# A nanobody against a HicB-like antitoxin

The target is a HicB-like antitoxin domain-containing protein: MKFRVIIEMDEDGIFVAECPSLPGCISQGKTRAEALENIKDAAKGYLESLKKHNEPIPPSIYEETVEISA

The starting nanobody, numbered sequentially along its chain: QVQLQESGGGLVQAGGSLRLSCAASERSFRRYAAGWFRQGPGKEREFAAAIFRSKRYTYYADSVKGRFTISRDNDKNTVYLQMNSLKPDDTAVYYCAAGGSNRNFGLRPEGLYKYWGQGTQVTVSS

Co-folded model of the target and the binder:
Amino acid sequence: MKFRVIIEMDEDGIFVAECPSLPGCISQGKTRAEALENIKDAAKGYLESLKKHNEPIPPSIYEETVEISA
Amino acid sequence: QVQLQESGGGLVQAGGSLRLSCAASERSFRRYAAGWFRQGPGKEREFAAAIFRSKRYTYYADSVKGRFTISRDNDKNTVYLQMNSLKPDDTAVYYCAAGGSNRNFGLRPEGLYKYWGQGTQVTVSS
């Protein structure tokens, strides 16, 4: 199962990762790689909570790239 | 163990504003995500707003977007809920909650919050 992850650095230099298809699924790390590992654990816990409470898994978010003539 | 205490509830006329506060007993609170939940008369408790440790990450229920603003002051170990344009349907007991770990940063499901306050009543009259 694959989820899209957005990673950015905050103003304190901490990498913050979030999973947009799982609202409120967010993690952090000192490095980009650490934030990626932490979001995997956060997403697993999020999905286990949805299953425990009989909540549906939200559909995946689709991303597209468009080329614009400038 | 983190203890949470809400304040700022009360009676207000429709269209009015209130600011709720949630004070935490320990500095470790600054490392938790925090949220507000509410339970209206005869209703199940529902999510209202959440804020991550990094305060630029906020999330709101659709019913309160644009009217409520969550914020935090880590120096005071306090999370706030600014409630504007209040409606009678906003009448509820408002609960502060705090999450525990990086792995459970699901800010919307109430089952992922470890610490809870005792609640403060907000009543909006028409």

Every structure and binding outcome here is a computational prediction, not a measurement.

## The CDR2 and CDR3 loops

Round 1 makes F52I and S54K in the binder's CDR2 and R103K in CDR3. The starting design docks too uncertainly to assign the old residues any contacts. The variant's predicted hold on the target is essentially unchanged, and its placement stays uncertain.

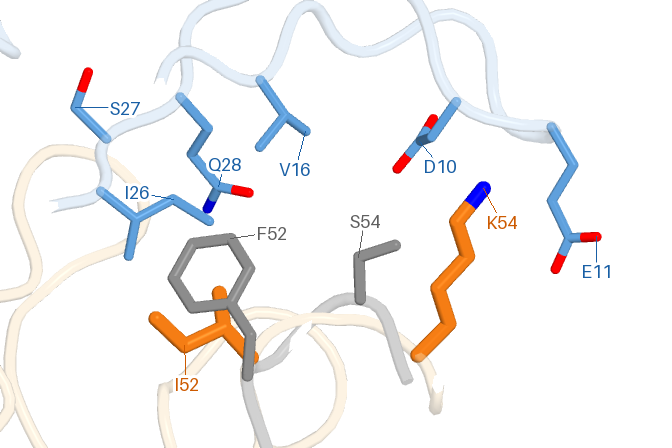
F52I and S54K with target D10, V16 and I26; old side chains are gray, new ones orange and target residues blue. Each close-up shows one of several predicted models, with close polar atoms joined by dashes; only those that persist from model to model count as bonds in the text.

Round 2 tries F52W and Y59E in CDR2 with G106S in CDR3, again without known contacts. Under these swaps, the modelled interface becomes weaker. No reliable structure explains why.

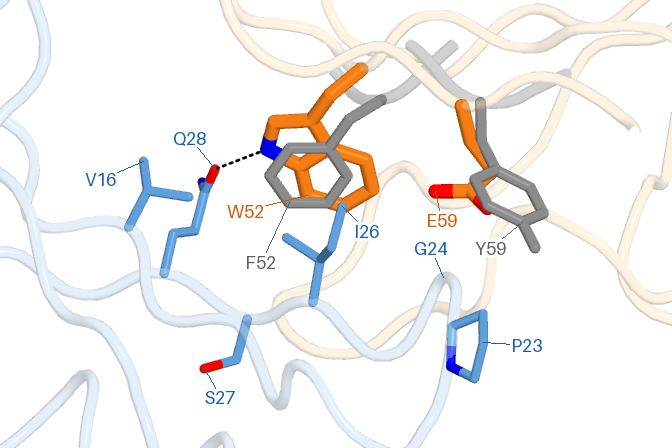
F52W and Y59E with target V16, P23 and I26.

Round 3 pairs R56E with Y57R, at neighboring CDR2 positions whose partners are undefined. This does essentially nothing to predicted binding, and the docking remains unsettled.

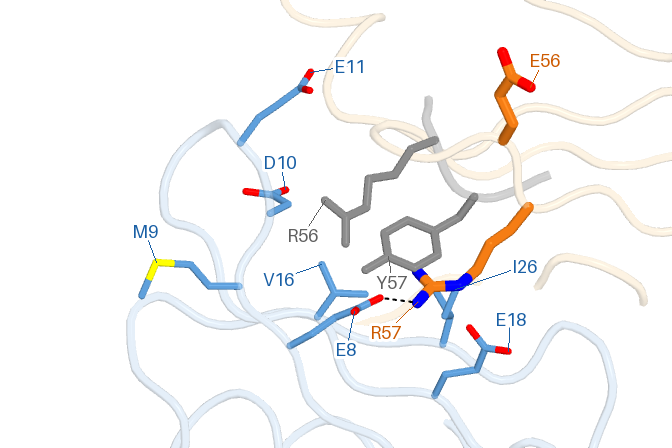
Y57R and R56E with target E8, V16 and E18.

Round 4 removes two rings of unknown placement through Y57S and F105G. Computed affinity declines. Losing hydrophobic surface could be responsible, but no dependable contacts support this.

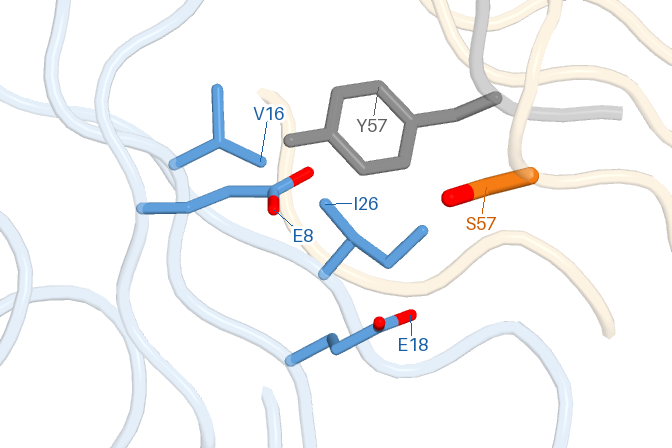
Y57S with target E8, V16, E18 and I26.

Round 5 combines S54T, G106S and L107K, also at unplaced positions. The binder's predicted hold is weaker, for reasons the uncertain model cannot reveal.

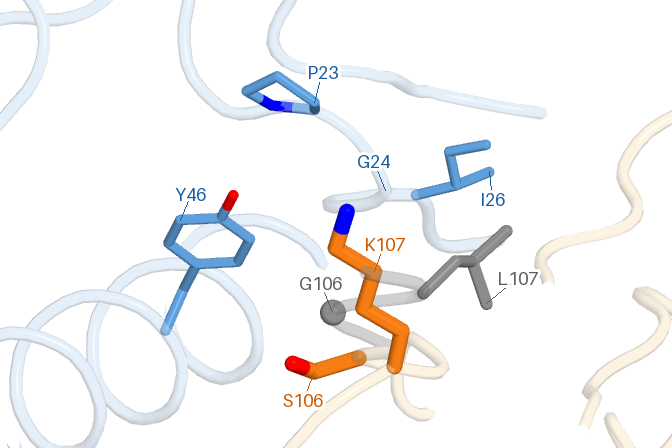
G106S and L107K with target G24, I26 and Y46.

Round 6 shrinks two CDR2 residues of undefined role with F52L and R53V. The modelled interface weakens, still without a trustworthy orientation. The starting design remains the running best.

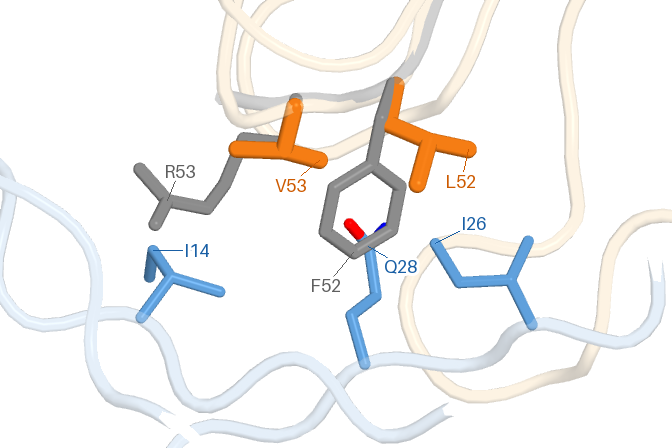
R53V and F52L with target I14, I26 and Q28, the old binder overlaid on the new pose.

## The target's strands and helix

Round 7 makes Y57R in CDR2 with P109F and L112R in CDR3, none of the old residues having assignable partners. Predicted binding improves, and this becomes the running best.

The binder now docks convincingly. Its R57 lies against target E8, V16 and I26, forming salt bridges with E8 and E18. Its F109 rests on the target's helical Y46, S49, L50 and H53, while R112 makes no lasting contact. Since Y57R achieved nothing alongside R56E, the new ring on the helix is a plausible contributor, though no swap is isolated.

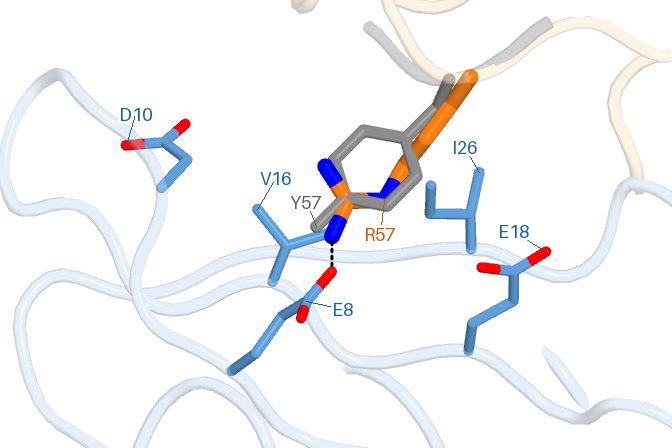
Y57R with target E8, V16, E18 and I26.

Round 8 introduces F52Y and reverses an earlier swap with R57Y. Binder F52 sits on target V16 and I26, which R57 also covers while pairing with E8 and E18. Computed affinity improves greatly, and both swaps are carried forward.

Binder Y52 keeps that packing, extends to target S27 and Q28, and hydrogen-bonds to Q28. Y57 hydrogen-bonds to target E8 and lies over V16, E18 and I26. Binder R56 gains a hydrogen bond to the target's M9 backbone, and Y59 settles on P23 and I26, although R53 loses its bonds to D10, D12 and Q28. Tyrosine probably suits these strands because its ring covers exposed hydrophobic residues while its hydroxyl reaches their polar neighbors.

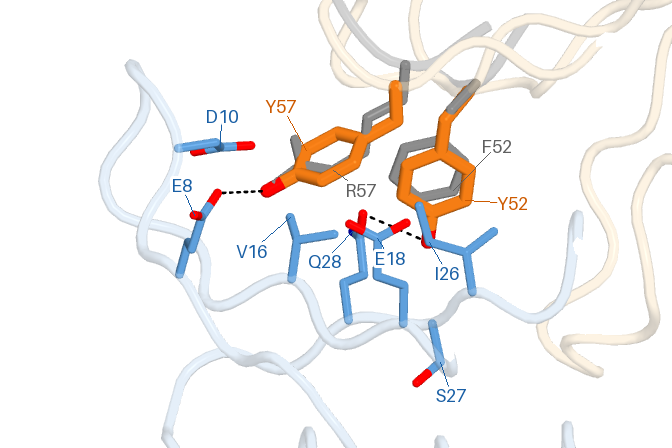
R57Y and F52Y with target E8, V16, I26 and Q28.

## The acidic loop and the helix edge

Round 9 tries S54P and G106V. Binder S54 rests against target D10, and G106 only grazes G24 and Y46. The predicted hold is far weaker.

Binder P54 has no steady partner, while V106 meets target A42 and Y46. Binder N102 and R103 gain backbone hydrogen bonds to target Q28, and R53 regains D10, but Y52 leaves S27 and R56 loses M9. Proline and valine both restrict the backbone, so either could distort its loop despite the added contacts.

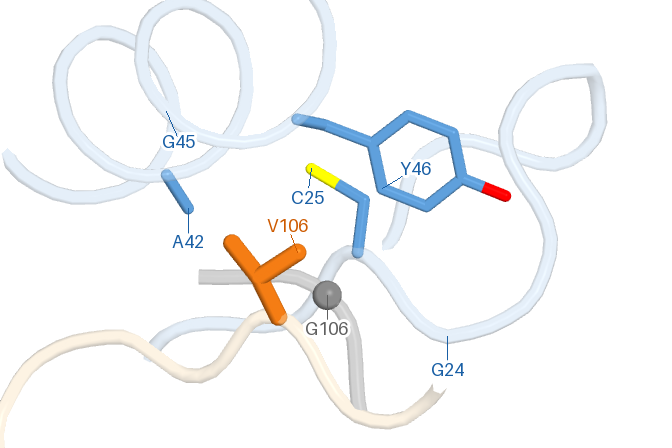
G106V with target G24, A42 and Y46.

Round 10 pairs S54R with S101A. Binder S54 touches target D10, whereas S101 in CDR3 has no regular partner. The modelled interface becomes weaker.

Binder R54 forms salt bridges with target D10 and D12 and touches I14; A101 stays free. Meanwhile binder Y52 loses target V16 and R56 loses M9. The charges match, but accommodating arginine may pull CDR2 away from the strands.

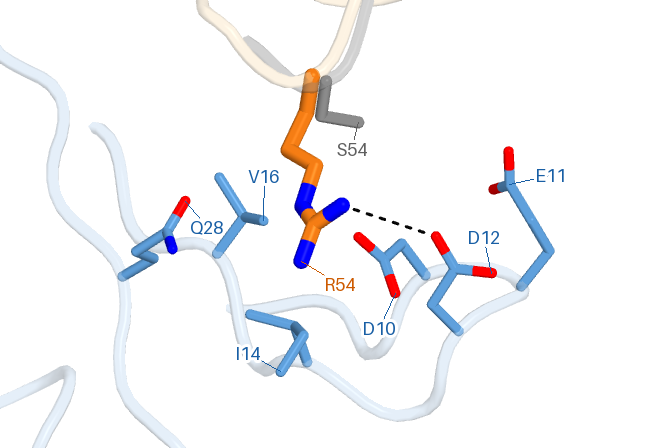
S54R with target D10, D12 and I14.

Round 11 makes R103K and F105R, at CDR3 positions that do not consistently reach the target. The predicted effect on binding is negligible, so neither is kept. Binder K103 stays free, R105 merely brushes target G45 and S49, and R56 loses its bond to M9.

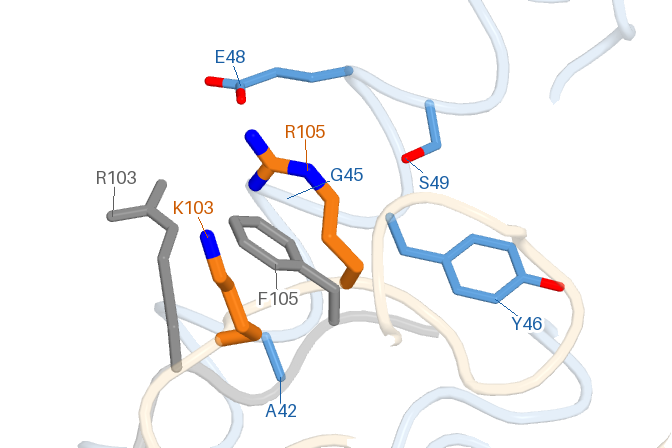
F105R and R103K with target G45, Y46 and S49.

Round 12 combines S101A and F105R, again replacing residues without steady contacts. Computed affinity improves, giving a new running best.

Binder A101 now packs against target Q28, and R105 skims G45, Y46 and S49. Binder Y52 gains a hydrogen bond to the Q28 backbone, and R53 bridges to both D10 and D12. Neither swap brought a gain with its previous partner, so the benefit may come from a slight reseating of both loops.

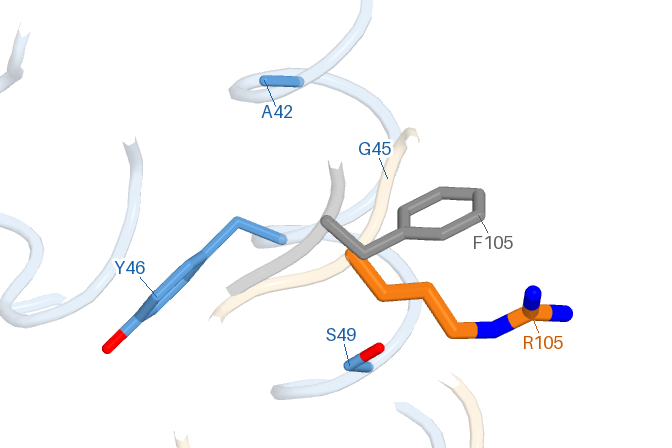
F105R with target G45, Y46 and S49.

Round 13 tries R31D in CDR1 with S54R and K55P. Binder R31 is unengaged, S54 touches target D10 and hydrogen-bonds to E11, and K55 just grazes E11. The binder's predicted hold weakens.

Binder R54 again reaches target D10, D12 and I14, while D31 and P55 find no partner. Binder N104 picks up target D41, but R53 loses D12, A101 leaves Q28, and N102 loses its bond to the Q28 backbone. The adjacent arginines may compete for the same carboxylates, though the other swaps could also contribute.

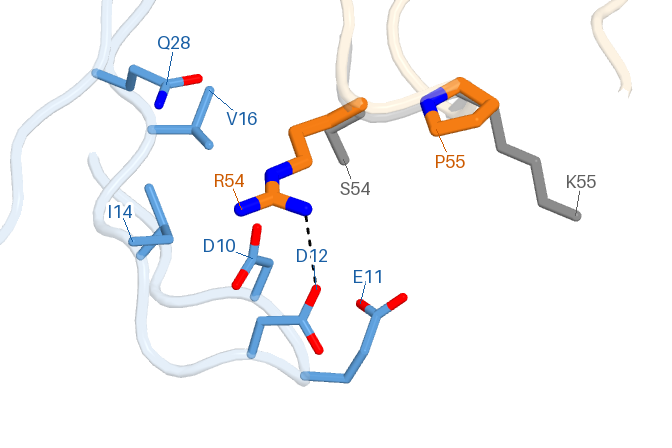
S54R and K55P with target D10, E11, D12 and I14.

## Contacts from the strands across to the helix

Round 14 makes Y57R and F109L. Binder Y57 hydrogen-bonds to target E8 and covers V16, E18 and I26; F109 lies on Y46, S49 and H53. The modelled interface becomes much weaker, and the docking is no longer reliable. Arginine at 57 allowed a defined complex when F109 was present, which suggests that leucine replaces that ring poorly, although losing the tyrosine probably costs something too.

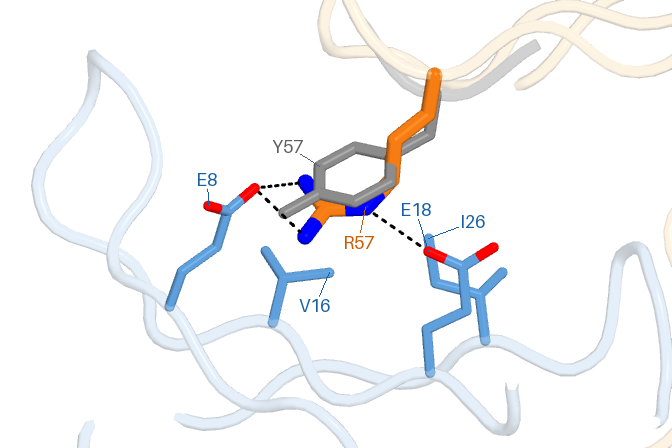
Y57R with target E8, V16, E18 and I26.

Round 15 pairs Y59H with G106S. Binder Y59 hydrogen-bonds to target E18 and rests on P23 and G24, while G106 lightly touches G24 and Y46. Predicted binding drops sharply, leaving no dependable placement. Histidine may be too short to reach E18, and serine may crowd the glycine's position. Every variant replacing G106 has fared worse, though always with other swaps present.

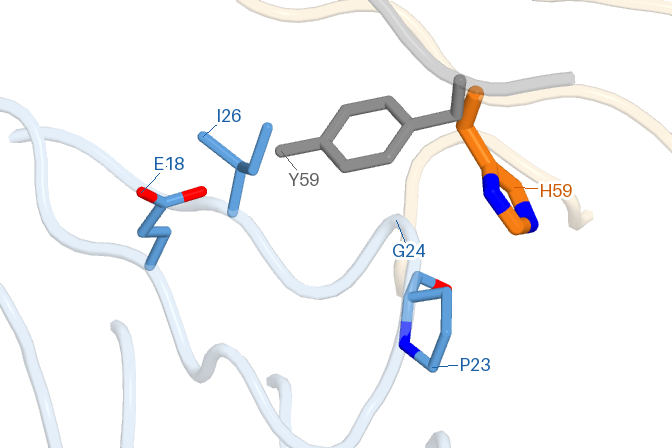
Y59H with target E18, P23 and G24.

Round 16 tries S54R and R108N. Binder S54 contacts target D10 and E11, while R108 hydrogen-bonds to Y46 and forms a salt bridge with E55. Computed affinity declines steeply.

Binder R54 pairs with target E11 and D12, but N108 only brushes P23, G24 and Y46. Binder Y52 loses its bond to the target's Q28 backbone, and R53 and N102 stop packing on Q28. Asparagine lacks arginine's reach and charge, which probably adds to the disturbance seen whenever arginine occupies position 54.

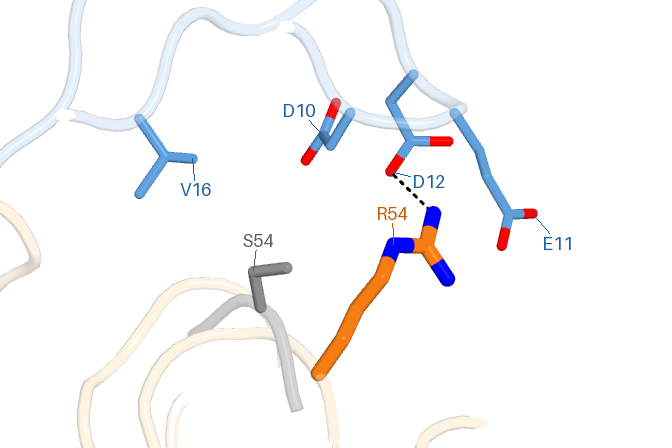
S54R with target D10, E11 and D12.

## What this target wants

The best design overall comes from round 12. It carries F52Y, S101A, F105R, P109F and L112R, and is predicted to bind far better than the start, with a well-defined interface.

Its sequence: QVQLQESGGGLVQAGGSLRLSCAASERSFRRYAAGWFRQGPGKEREFAAAIYRSKRYTYYADSVKGRFTISRDNDKNTVYLQMNSLKPDDTAVYYCAAGGANRNRGLRFEGRYKYWGQGTQVTVSS

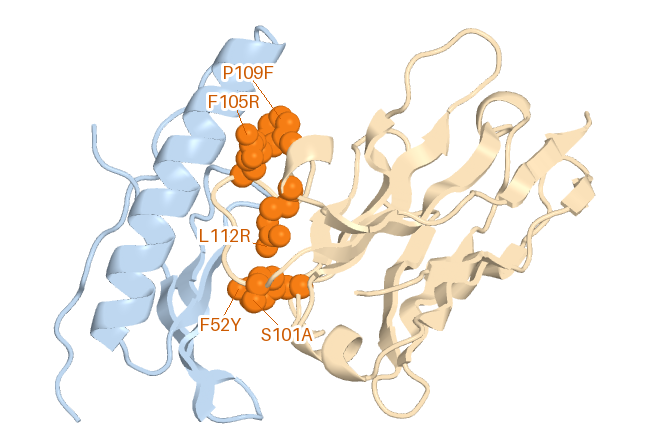
The final complex, target pale blue and binder pale orange, with side chains that differ from the start as orange spheres.

The predictions favor tyrosines at binder positions 52, 57 and 59, covering target V16, I26 and P23 while hydrogen-bonding to Q28, E8 and E18. Binder L107 adds hydrophobic packing on I26 and a backbone hydrogen bond to G24, and an aromatic ring at 109 covers the helix at Y46, S49 and H53. Small A101 and polar N102 fit against target Q28.

Around this core, the models place binder arginines opposite target acids: R53 at D10 and D12, R56 at E8, and R108 at E55. More positive charge is not automatically better, since arginine at 54 repeatedly gains salt bridges while its neighbors lose contacts. With the caveat that swaps always came in groups, the predictions favor keeping serine at 54 and glycine at 106, and avoiding proline at 54 or 55 and shorter side chains at 59, 108 and 109.